Fitting a nanobody to a mixed hydrophobic and charged surface

How can a binder cover greasy side chains when charged ones lie right beside them? Burying hydrocarbon is favorable, but burying a charge without a partner is costly. That is the problem at this site, formed by helices, strands and loops of a dinitrogenase iron-molybdenum cofactor protein, or possibly one domain of it, from a Candidatus Bathyarchaeota archaeon.

Target sequence: MPSNFCLILHAQSHGRDTLNRKKFRIAVATNEKKELEDNVSEVFGRANTFTIVQIEDGEIQGVKLIENPAATYIHGAGPIVVKELVDLKIDLIIAPQFGPGASTILEQHGVTMIKAEAGTKVREAIQDALTHVHNRS

Starting nanobody: EVQLVESGGGLVQPGGSLRLSCTASGMDISLRRAGWYRQAPGNQRELAATINLFGSPKYADSVKGRFTISRDKNTVYLQMNSLKPEDTAVYYCHLGPLYRLGPSPEYWGQGTQVTVSS

A model of the two together, with the target as the first chain:
Amino acid sequence: MPSNFCLILHAQSHGRDTLNRKKFRIAVATNEKKELEDNVSEVFGRANTFTIVQIEDGEIQGVKLIENPAATYIHGAGPIVVKELVDLKIDLIIAPQFGPGASTILEQHGVTMIKAEAGTKVREAIQDALTHVHNRS
Amino acid sequence: EVQLVESGGGLVQPGGSLRLSCTASGMDISLRRAGWYRQAPGNQRELAATINLFGSPKYADSVKGRFTISRDKNTVYLQMNSLKPEDTAVYYCHLGPLYRLGPSPEYWGQGTQVTVSS
């Protein structure tokens, strides 16, 4: 059995069930170290930082910054970032775009991908992403 | 300076409806838990409704089915239907801390009076 089939079955509860988990983690591809006042990066795999927002019981617990070790790679940054996000148990990732390989792997691990325009304030990008996921209709 | 401004209170007959609004000035209120608390004369302030950053509401048992909390980008609303005399109170808008386990402040409005009387 291909591992993708098992991962798909395991990760089918994205969306409503994911948002209702006691813990919920959002990653945003960002430019600097300004936390919620930062801006969405122009790229995903070579973003300078990822801003991680931990939510519990519908409240923000805290924000963590990760400097992206692949930010300066000529190539191969995408797989490194995807592995890191999966290892961090990210539920939702916000970036301006996702390559097809990254999209496939992130989806297979139950990570919700939301596009946000580069330069958007992190605070606004998170609010918009949560509103869209919560109000699926 | 951060200020929460409530509006929509007033005098209403039993069975009537009111809609409260709370707008913040001087800050972005997104990503905070928001709520409405109420205080009747001689009582402690009590929760009426909250809404978390996902948009999921919670209600006190005494108002379930009659009150609906909602929010948009900069405003928190409380639709109050089928009002009863025991709903008479000062209603306070509340914004919880941005970070639950940090020095982030919470904010309270000055209150708006709701009176349900014949």

Every structure and binding effect here is computed; nothing is measured. Numbering runs sequentially along each chain, without an antibody numbering scheme. Mutations are always in the nanobody, and each round is compared with the parent, the best design so far.

1. In CDR1, L31 rests against target I60, R123, I126 and Q127, while G55 in CDR2 only grazes target H134. Before we order L31Q+G55A, should we expect it to hurt binding? Yes, predicted binding suffers, and the parent stays. The variant cannot be placed reliably. A polar amide probably suits the isoleucines poorly, though alanine may share the blame.

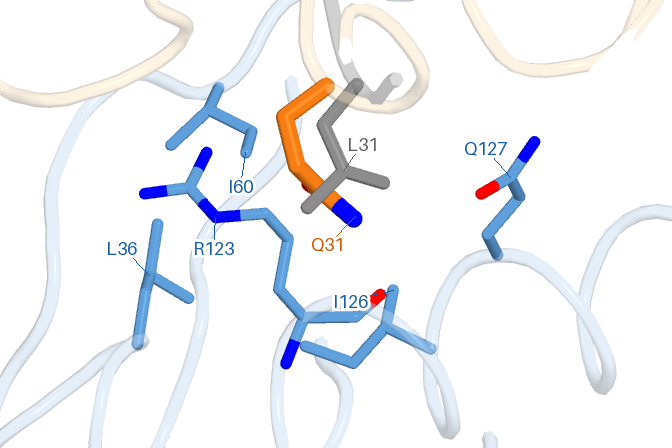
L31Q overlaid on the parent's pose near target I60, R123 and I126, with the old side chain gray, the new one orange and target residues blue. Here and below, any dashes link polar atoms that lie close in one sampled model; only those that persist from model to model count as bonds in the text.

2. R33 in CDR1 forms a salt bridge with target E59 and hydrogen-bonds to the target's D57 backbone; L98 in CDR3 touches target L36. Does R33L+L98N compromise binding? Yes, in the prediction it does, leaving no trustworthy arrangement. The pair removes a charge beside an acid and puts an amide beside a leucine, and either mismatch could be responsible.

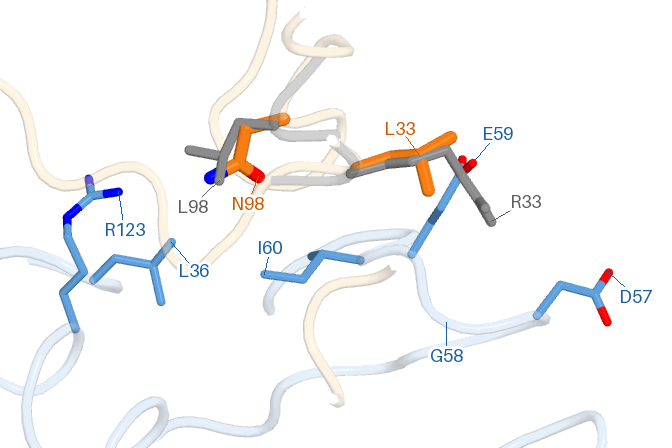
R33L+L98N overlaid on the parent's pose near target L36, D57 and E59.

3. In CDR2, L53 lies against target I55, G58 and E59, and F54 against target L19, F24, I55, G58 and L130. Would L53V+F54V mature affinity? No, it erodes predicted affinity, and the docking becomes uncertain. Valine is hydrophobic too, but it is shorter and branches next to the backbone, so shape may be the trouble at one position or both.

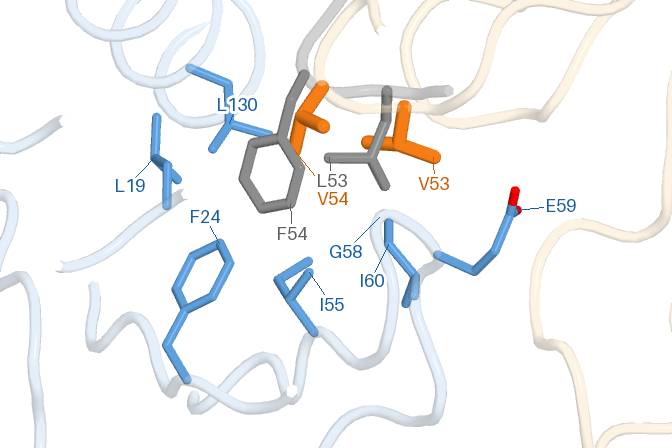
L53V+F54V with target F24, I55, G58 and L130.

4. Y99 in CDR3 covers target L36, I60 and V63. In short, what is the expected effect of Y99R? It is expected to diminish binding, and no dependable complex emerges. With only one mutation, the responsibility is clear. The likely reason is that these aliphatic side chains welcome a ring but offer nothing to a positive charge.

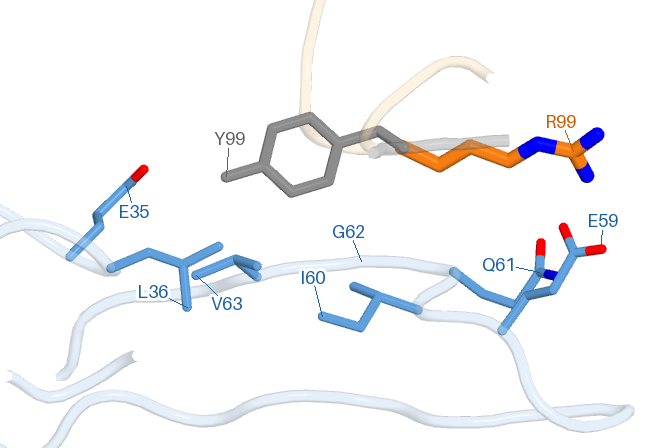
Y99R with target L36, I60 and V63.

5. R100 in CDR3 forms salt bridges with target E56 and D57, hydrogen-bonds to target Q61, and pairs backbone to backbone with target I60. Does R100Y make a weaker binder? Yes, it is predicted to be weaker, with no settled position on the target. Tyrosine can donate a hydrogen bond, but presumably cannot replace a cation beside these acids.

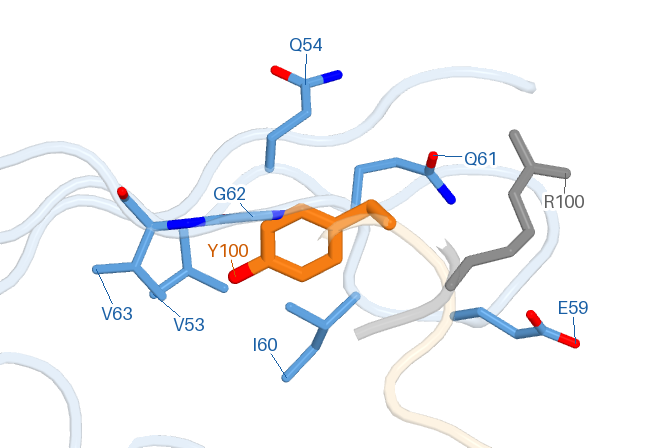
R100Y overlaid on the parent's pose near target E59, I60 and Q61.

6. F54 sits among target L19, F24 and L130, and G55 skims target H134. Before ordering F54W+G55T, should we expect harm to binding? Yes, modelled binding suffers, and the variant's placement is unclear. Both side chains grow, so crowding is plausible, though we cannot separate the larger ring from the branched threonine.

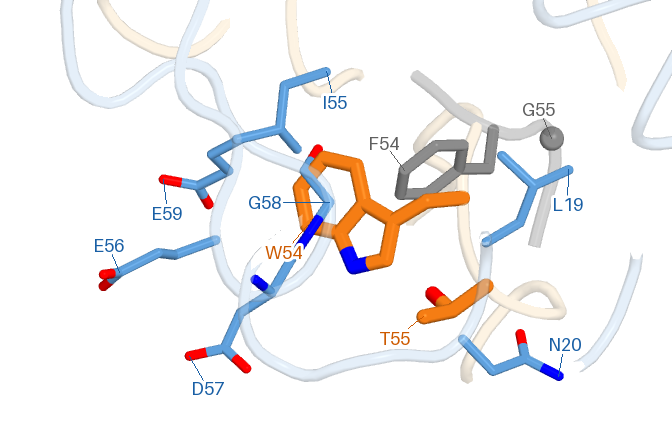
F54W+G55T overlaid on the parent's pose near target L19, I55 and G58.

7. G55 hardly reaches target H134, whereas R100 engages target E56, D57, I60 and Q61. Does G55L+R100F compromise binding? Yes, computed binding is compromised, without a reliable geometry to inspect. Phenylalanine gives up the charge just as tyrosine did, which could explain the result, so we learn little about the leucine.

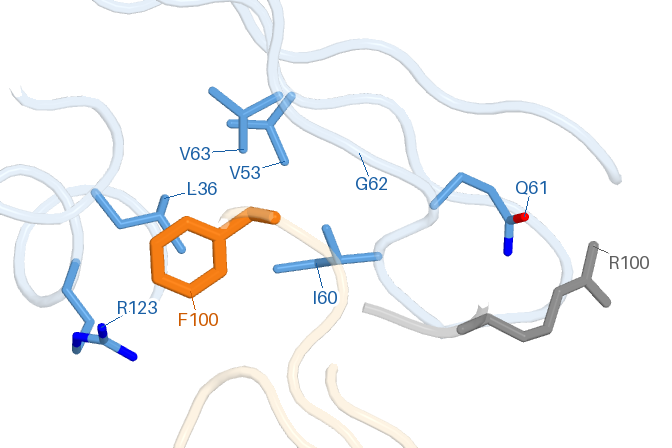
R100F overlaid on the parent's pose near target I60, Q61 and V63.

8. R100 still pairs with target E56 and D57. Would the small, polar substitution R100S mature affinity? No, predicted affinity erodes, and the binder finds no convincing seat. Since a small side chain fares poorly along with the rings, bulk alone is an unlikely explanation. This parent seems to need arginine's charge or reach.

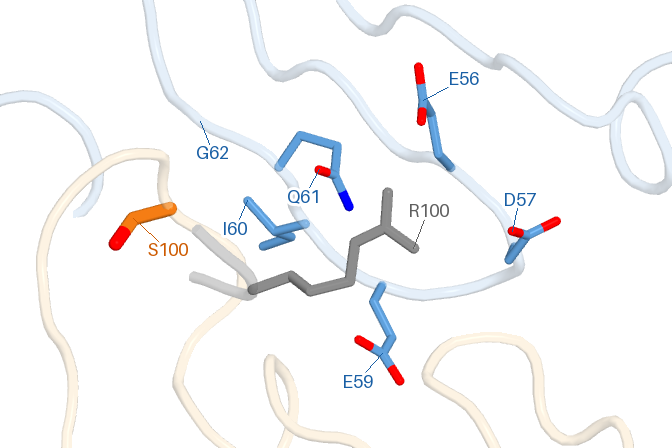
R100S overlaid on the parent's pose near target E56, D57 and Q61.

9. S30 in CDR1 just brushes target R123 and Q127, while F54 contacts the patch around target L19, F24 and L130. What should we expect of S30I+F54T? It is expected to enhance binding, and it becomes the parent. I30 lies against target R123, E124 and Q127, as the binder's D28 loses its contact with R123. T54 still touches target F24 and gains a backbone-mediated hydrogen bond with target H134. Isoleucine probably exploits the hydrocarbon stems of those polar helix residues. Neither mutation can claim the gain alone, but a ring at 54 is evidently dispensable.

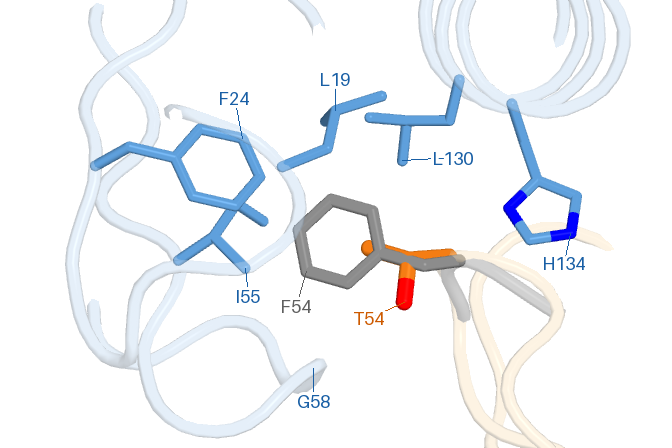
F54T with target F24, L130 and H134.

10. L53 now nestles against target I55, G58, E59 and I60, and its backbone hydrogen-bonds to the target's G58 backbone and to Q127. Does L53K make a weaker binder? Yes, the prediction is far weaker, with no credible docking. Target E59 might seem to invite a lysine, but this position probably needs a snug hydrophobic fit, where a charge would shed water without adequate compensation.

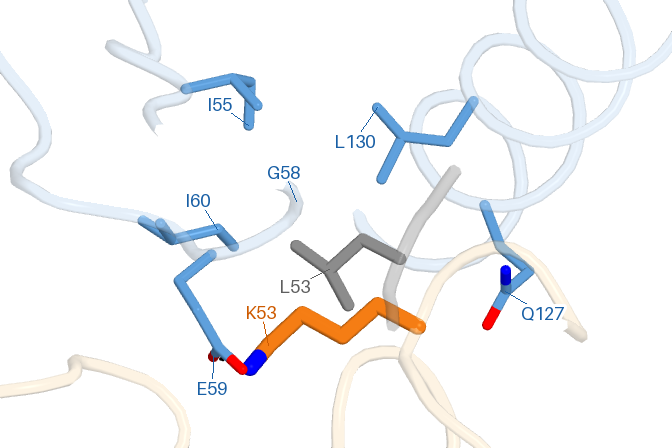
L53K with target I55, G58, E59 and I60.

11. L31 contacts target I60, R123, I126 and Q127, and Y99 covers target L36, I60 and V63. Before we order L31A+Y99G, is it likely to hurt binding? Yes, predicted binding suffers. A31 keeps target R123 and a backbone hydrogen bond to Q127 but loses the isoleucines, and G99 scarcely reaches target I60. New contacts appear, from I30 and L98 to target R123 and from T54 to target H134, yet they apparently cannot repay the lost hydrophobic burial.

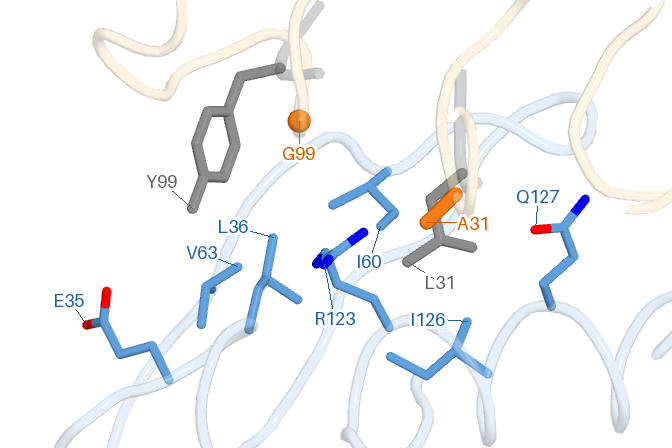
L31A+Y99G with target L36, I60, V63 and I126.

12. L53 fits against the target's stretch from G58 to I60, and Y99 against target L36, I60 and V63. Does L53Y+Y99F compromise binding? Yes, modelled binding is severely compromised, and the complex cannot be placed with confidence. Y99F removes only a hydroxyl, so a bulky ring at 53 is the likelier culprit, although this pair cannot prove it.

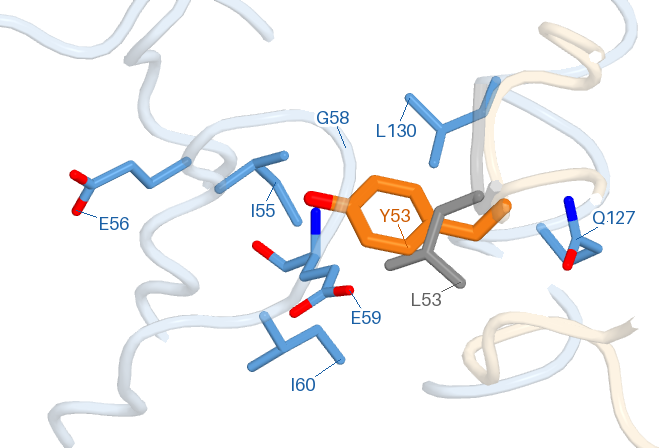
L53Y overlaid on the parent's pose near target G58, E59 and I60.

13. T54 touches target F24 and hydrogen-bonds with target H134, which G55 only skims. Would T54Q+G55L mature affinity? Yes, predicted affinity matures, and both mutations are carried forward. Q54 lies against target G58 and retains the backbone-mediated bond with H134. L55 reaches target T131 and H134, while the salt bridge from framework K73 to target E124 drops out. Added surface contact may explain the gain, and the result suggests that R100F was the liability in round 7.

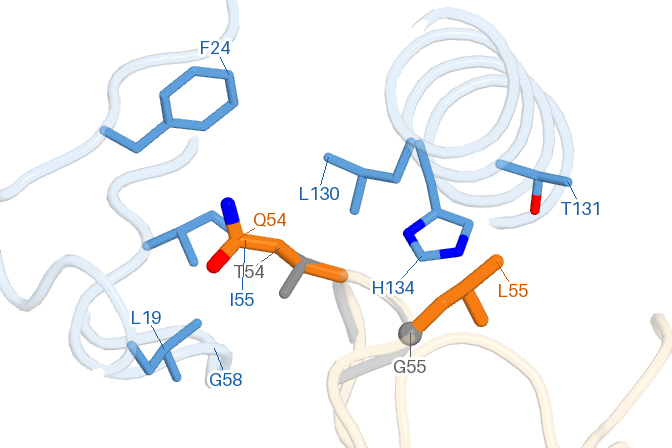
T54Q+G55L with target G58, T131 and H134.

14. L31 sits against target I60, R123, I126 and Q127; R100 bridges to target D57, touches E59 and pairs with the I60 backbone. What is the expected effect of L31H+R100K? It is expected to diminish binding greatly, and no reliable arrangement survives. Lysine preserves the charge, so suspicion falls on a polar ring amid the isoleucines, though arginine's particular hydrogen-bonding geometry may also matter.

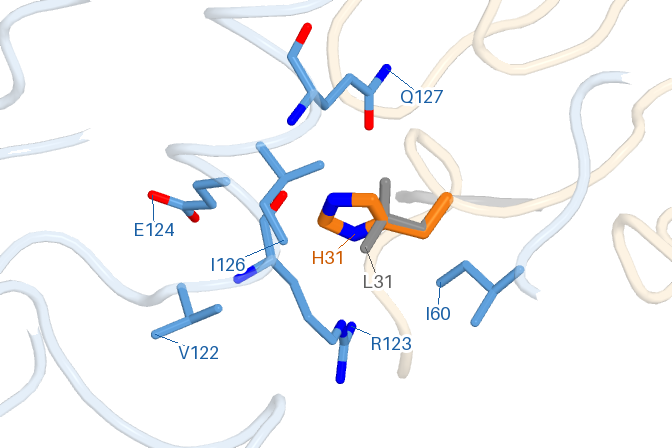
L31H overlaid on the parent's pose near target I60, R123 and I126.

15. L101 in CDR3 makes no lasting contact with the target. Does L101N make a weaker binder? No, it is predicted to be stronger, and it becomes the parent. N101 makes no lasting contact either, so the interface does not explain the gain. Asparagine may simply suit this part of the loop better.

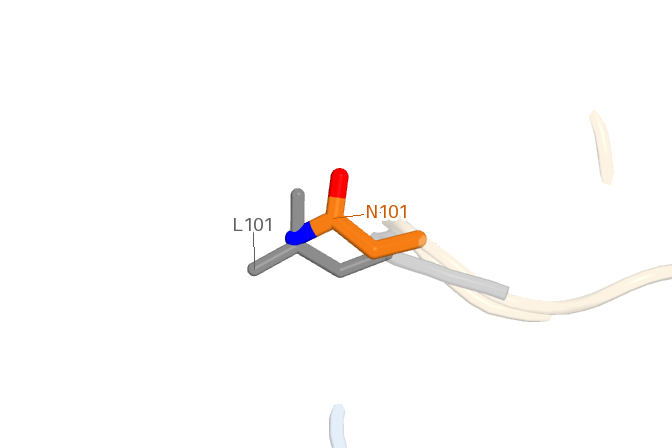
L101N, with no target residue close enough to be drawn.

16. G96 in CDR3 likewise has no steady partner on the target. Before ordering G96P, should we expect it to hurt binding? No, it helps in the prediction, and we keep it. P96 stays off the target, but contacts shift elsewhere. N52 and Q54 gain hydrogen bonds to the target backbone at D57 and L19 respectively, and R100 trades target D57 for E56. L53 loses target I55, and L55 loses target H134. Proline restricts the backbone, so it may hold CDR3 in a useful shape.

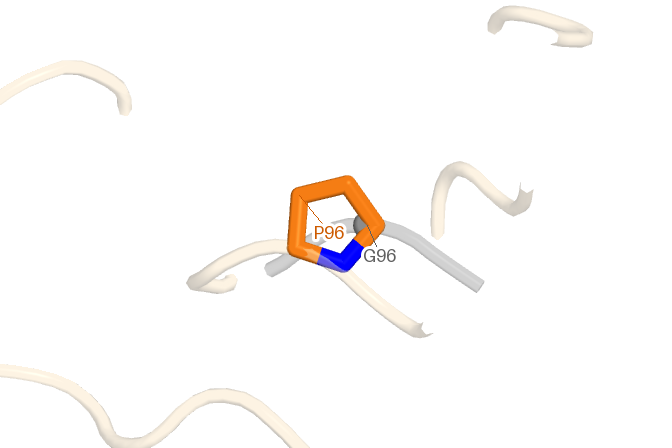
G96P, with no target residue near enough to show.

17. L98 touches target L36 and I60, while S104, also in CDR3, has no persistent contact. Does L98Y+S104N compromise binding? It doesn't; it strengthens predicted binding and becomes the parent. Y98 lies against target L36 and R123 and hydrogen-bonds to that arginine, while N104 stays clear. D28 gains a salt bridge with target K121, and Y99 reaches target G62. R100 loses its salt bridges with target E56 and E59 and its backbone bond with I60. Tyrosine's ring and hydroxyl plausibly suit this mixed surface, though N104 may contribute indirectly.

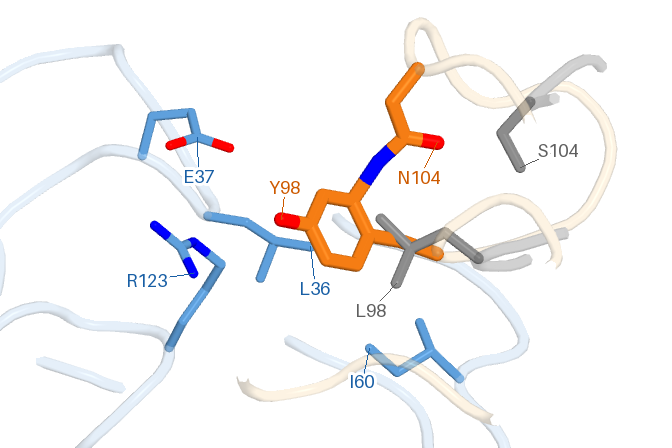
L98Y+S104N with target L36, I60 and R123.

18. L53 contacts target G58, E59, I60 and L130, with backbone hydrogen bonds to G58 and Q127, and L55 leans on target T131. Would L53G+L55S mature affinity? No, predicted affinity erodes sharply, and the binder has no dependable placement. Both mutations strip away hydrophobic surface, and glycine may also loosen the hydrogen-bonded backbone at 53. Their shares cannot be separated.

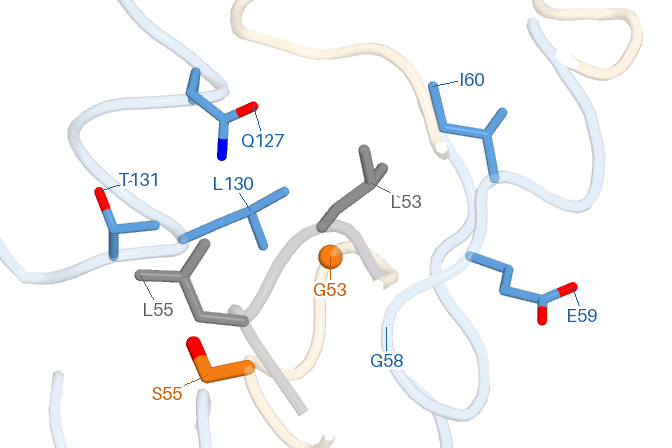
L53G+L55S overlaid on the parent's pose near target G58, I60, L130 and T131.

The best design overall comes from round 17 and carries S30I+F54Q+G55L+G96P+L98Y+L101N+S104N. It is predicted to bind far better than the start, with a confidently modelled interface.

Final nanobody: EVQLVESGGGLVQPGGSLRLSCTASGMDIILRRAGWYRQAPGNQRELAATINLQLSPKYADSVKGRFTISRDKNTVYLQMNSLKPEDTAVYYCHLPPYYRNGPNPEYWGQGTQVTVSS

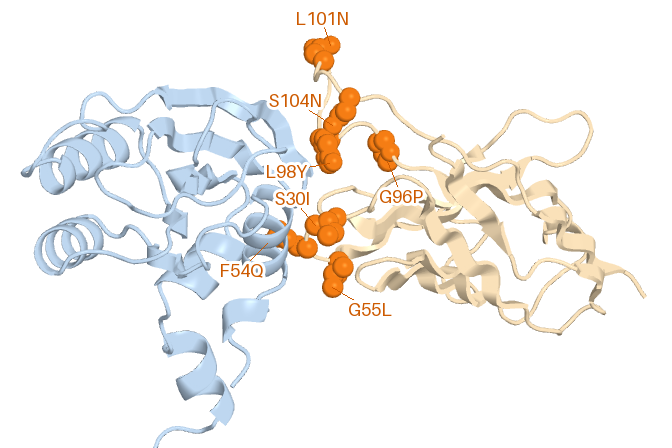
The whole final complex, with the target pale blue, the binder pale orange and side chains that differ from the start as orange spheres.

So what does this target want? The predictions favor hydrophobic cover around target I60, supplied by the binder's L31, L53 and Y99. Every variant that changes one of these fares worse, although only L53K and Y99R are tested alone. Around that core, they favor I30 along the target helix, Q54 hydrogen-bonding to the target's L19 backbone, L55 against target T131, and Y98 between target L36 and R123.

The favored design also matches charges: D28 with target K121 and R123, R33 with target E59, and K73 with target E124. N52 bonds to the target's D57 backbone. R100 is worth retaining, since no variant replacing it improves, although its salt bridges are absent from the final model. Away from the interface, the predictions favor proline at 96 and asparagine at 101. They argue against positive charge at 53 or 99 and, less directly, against polar residues at 31, a ring at 53, or shrinking the side chains that cover the hydrophobic core.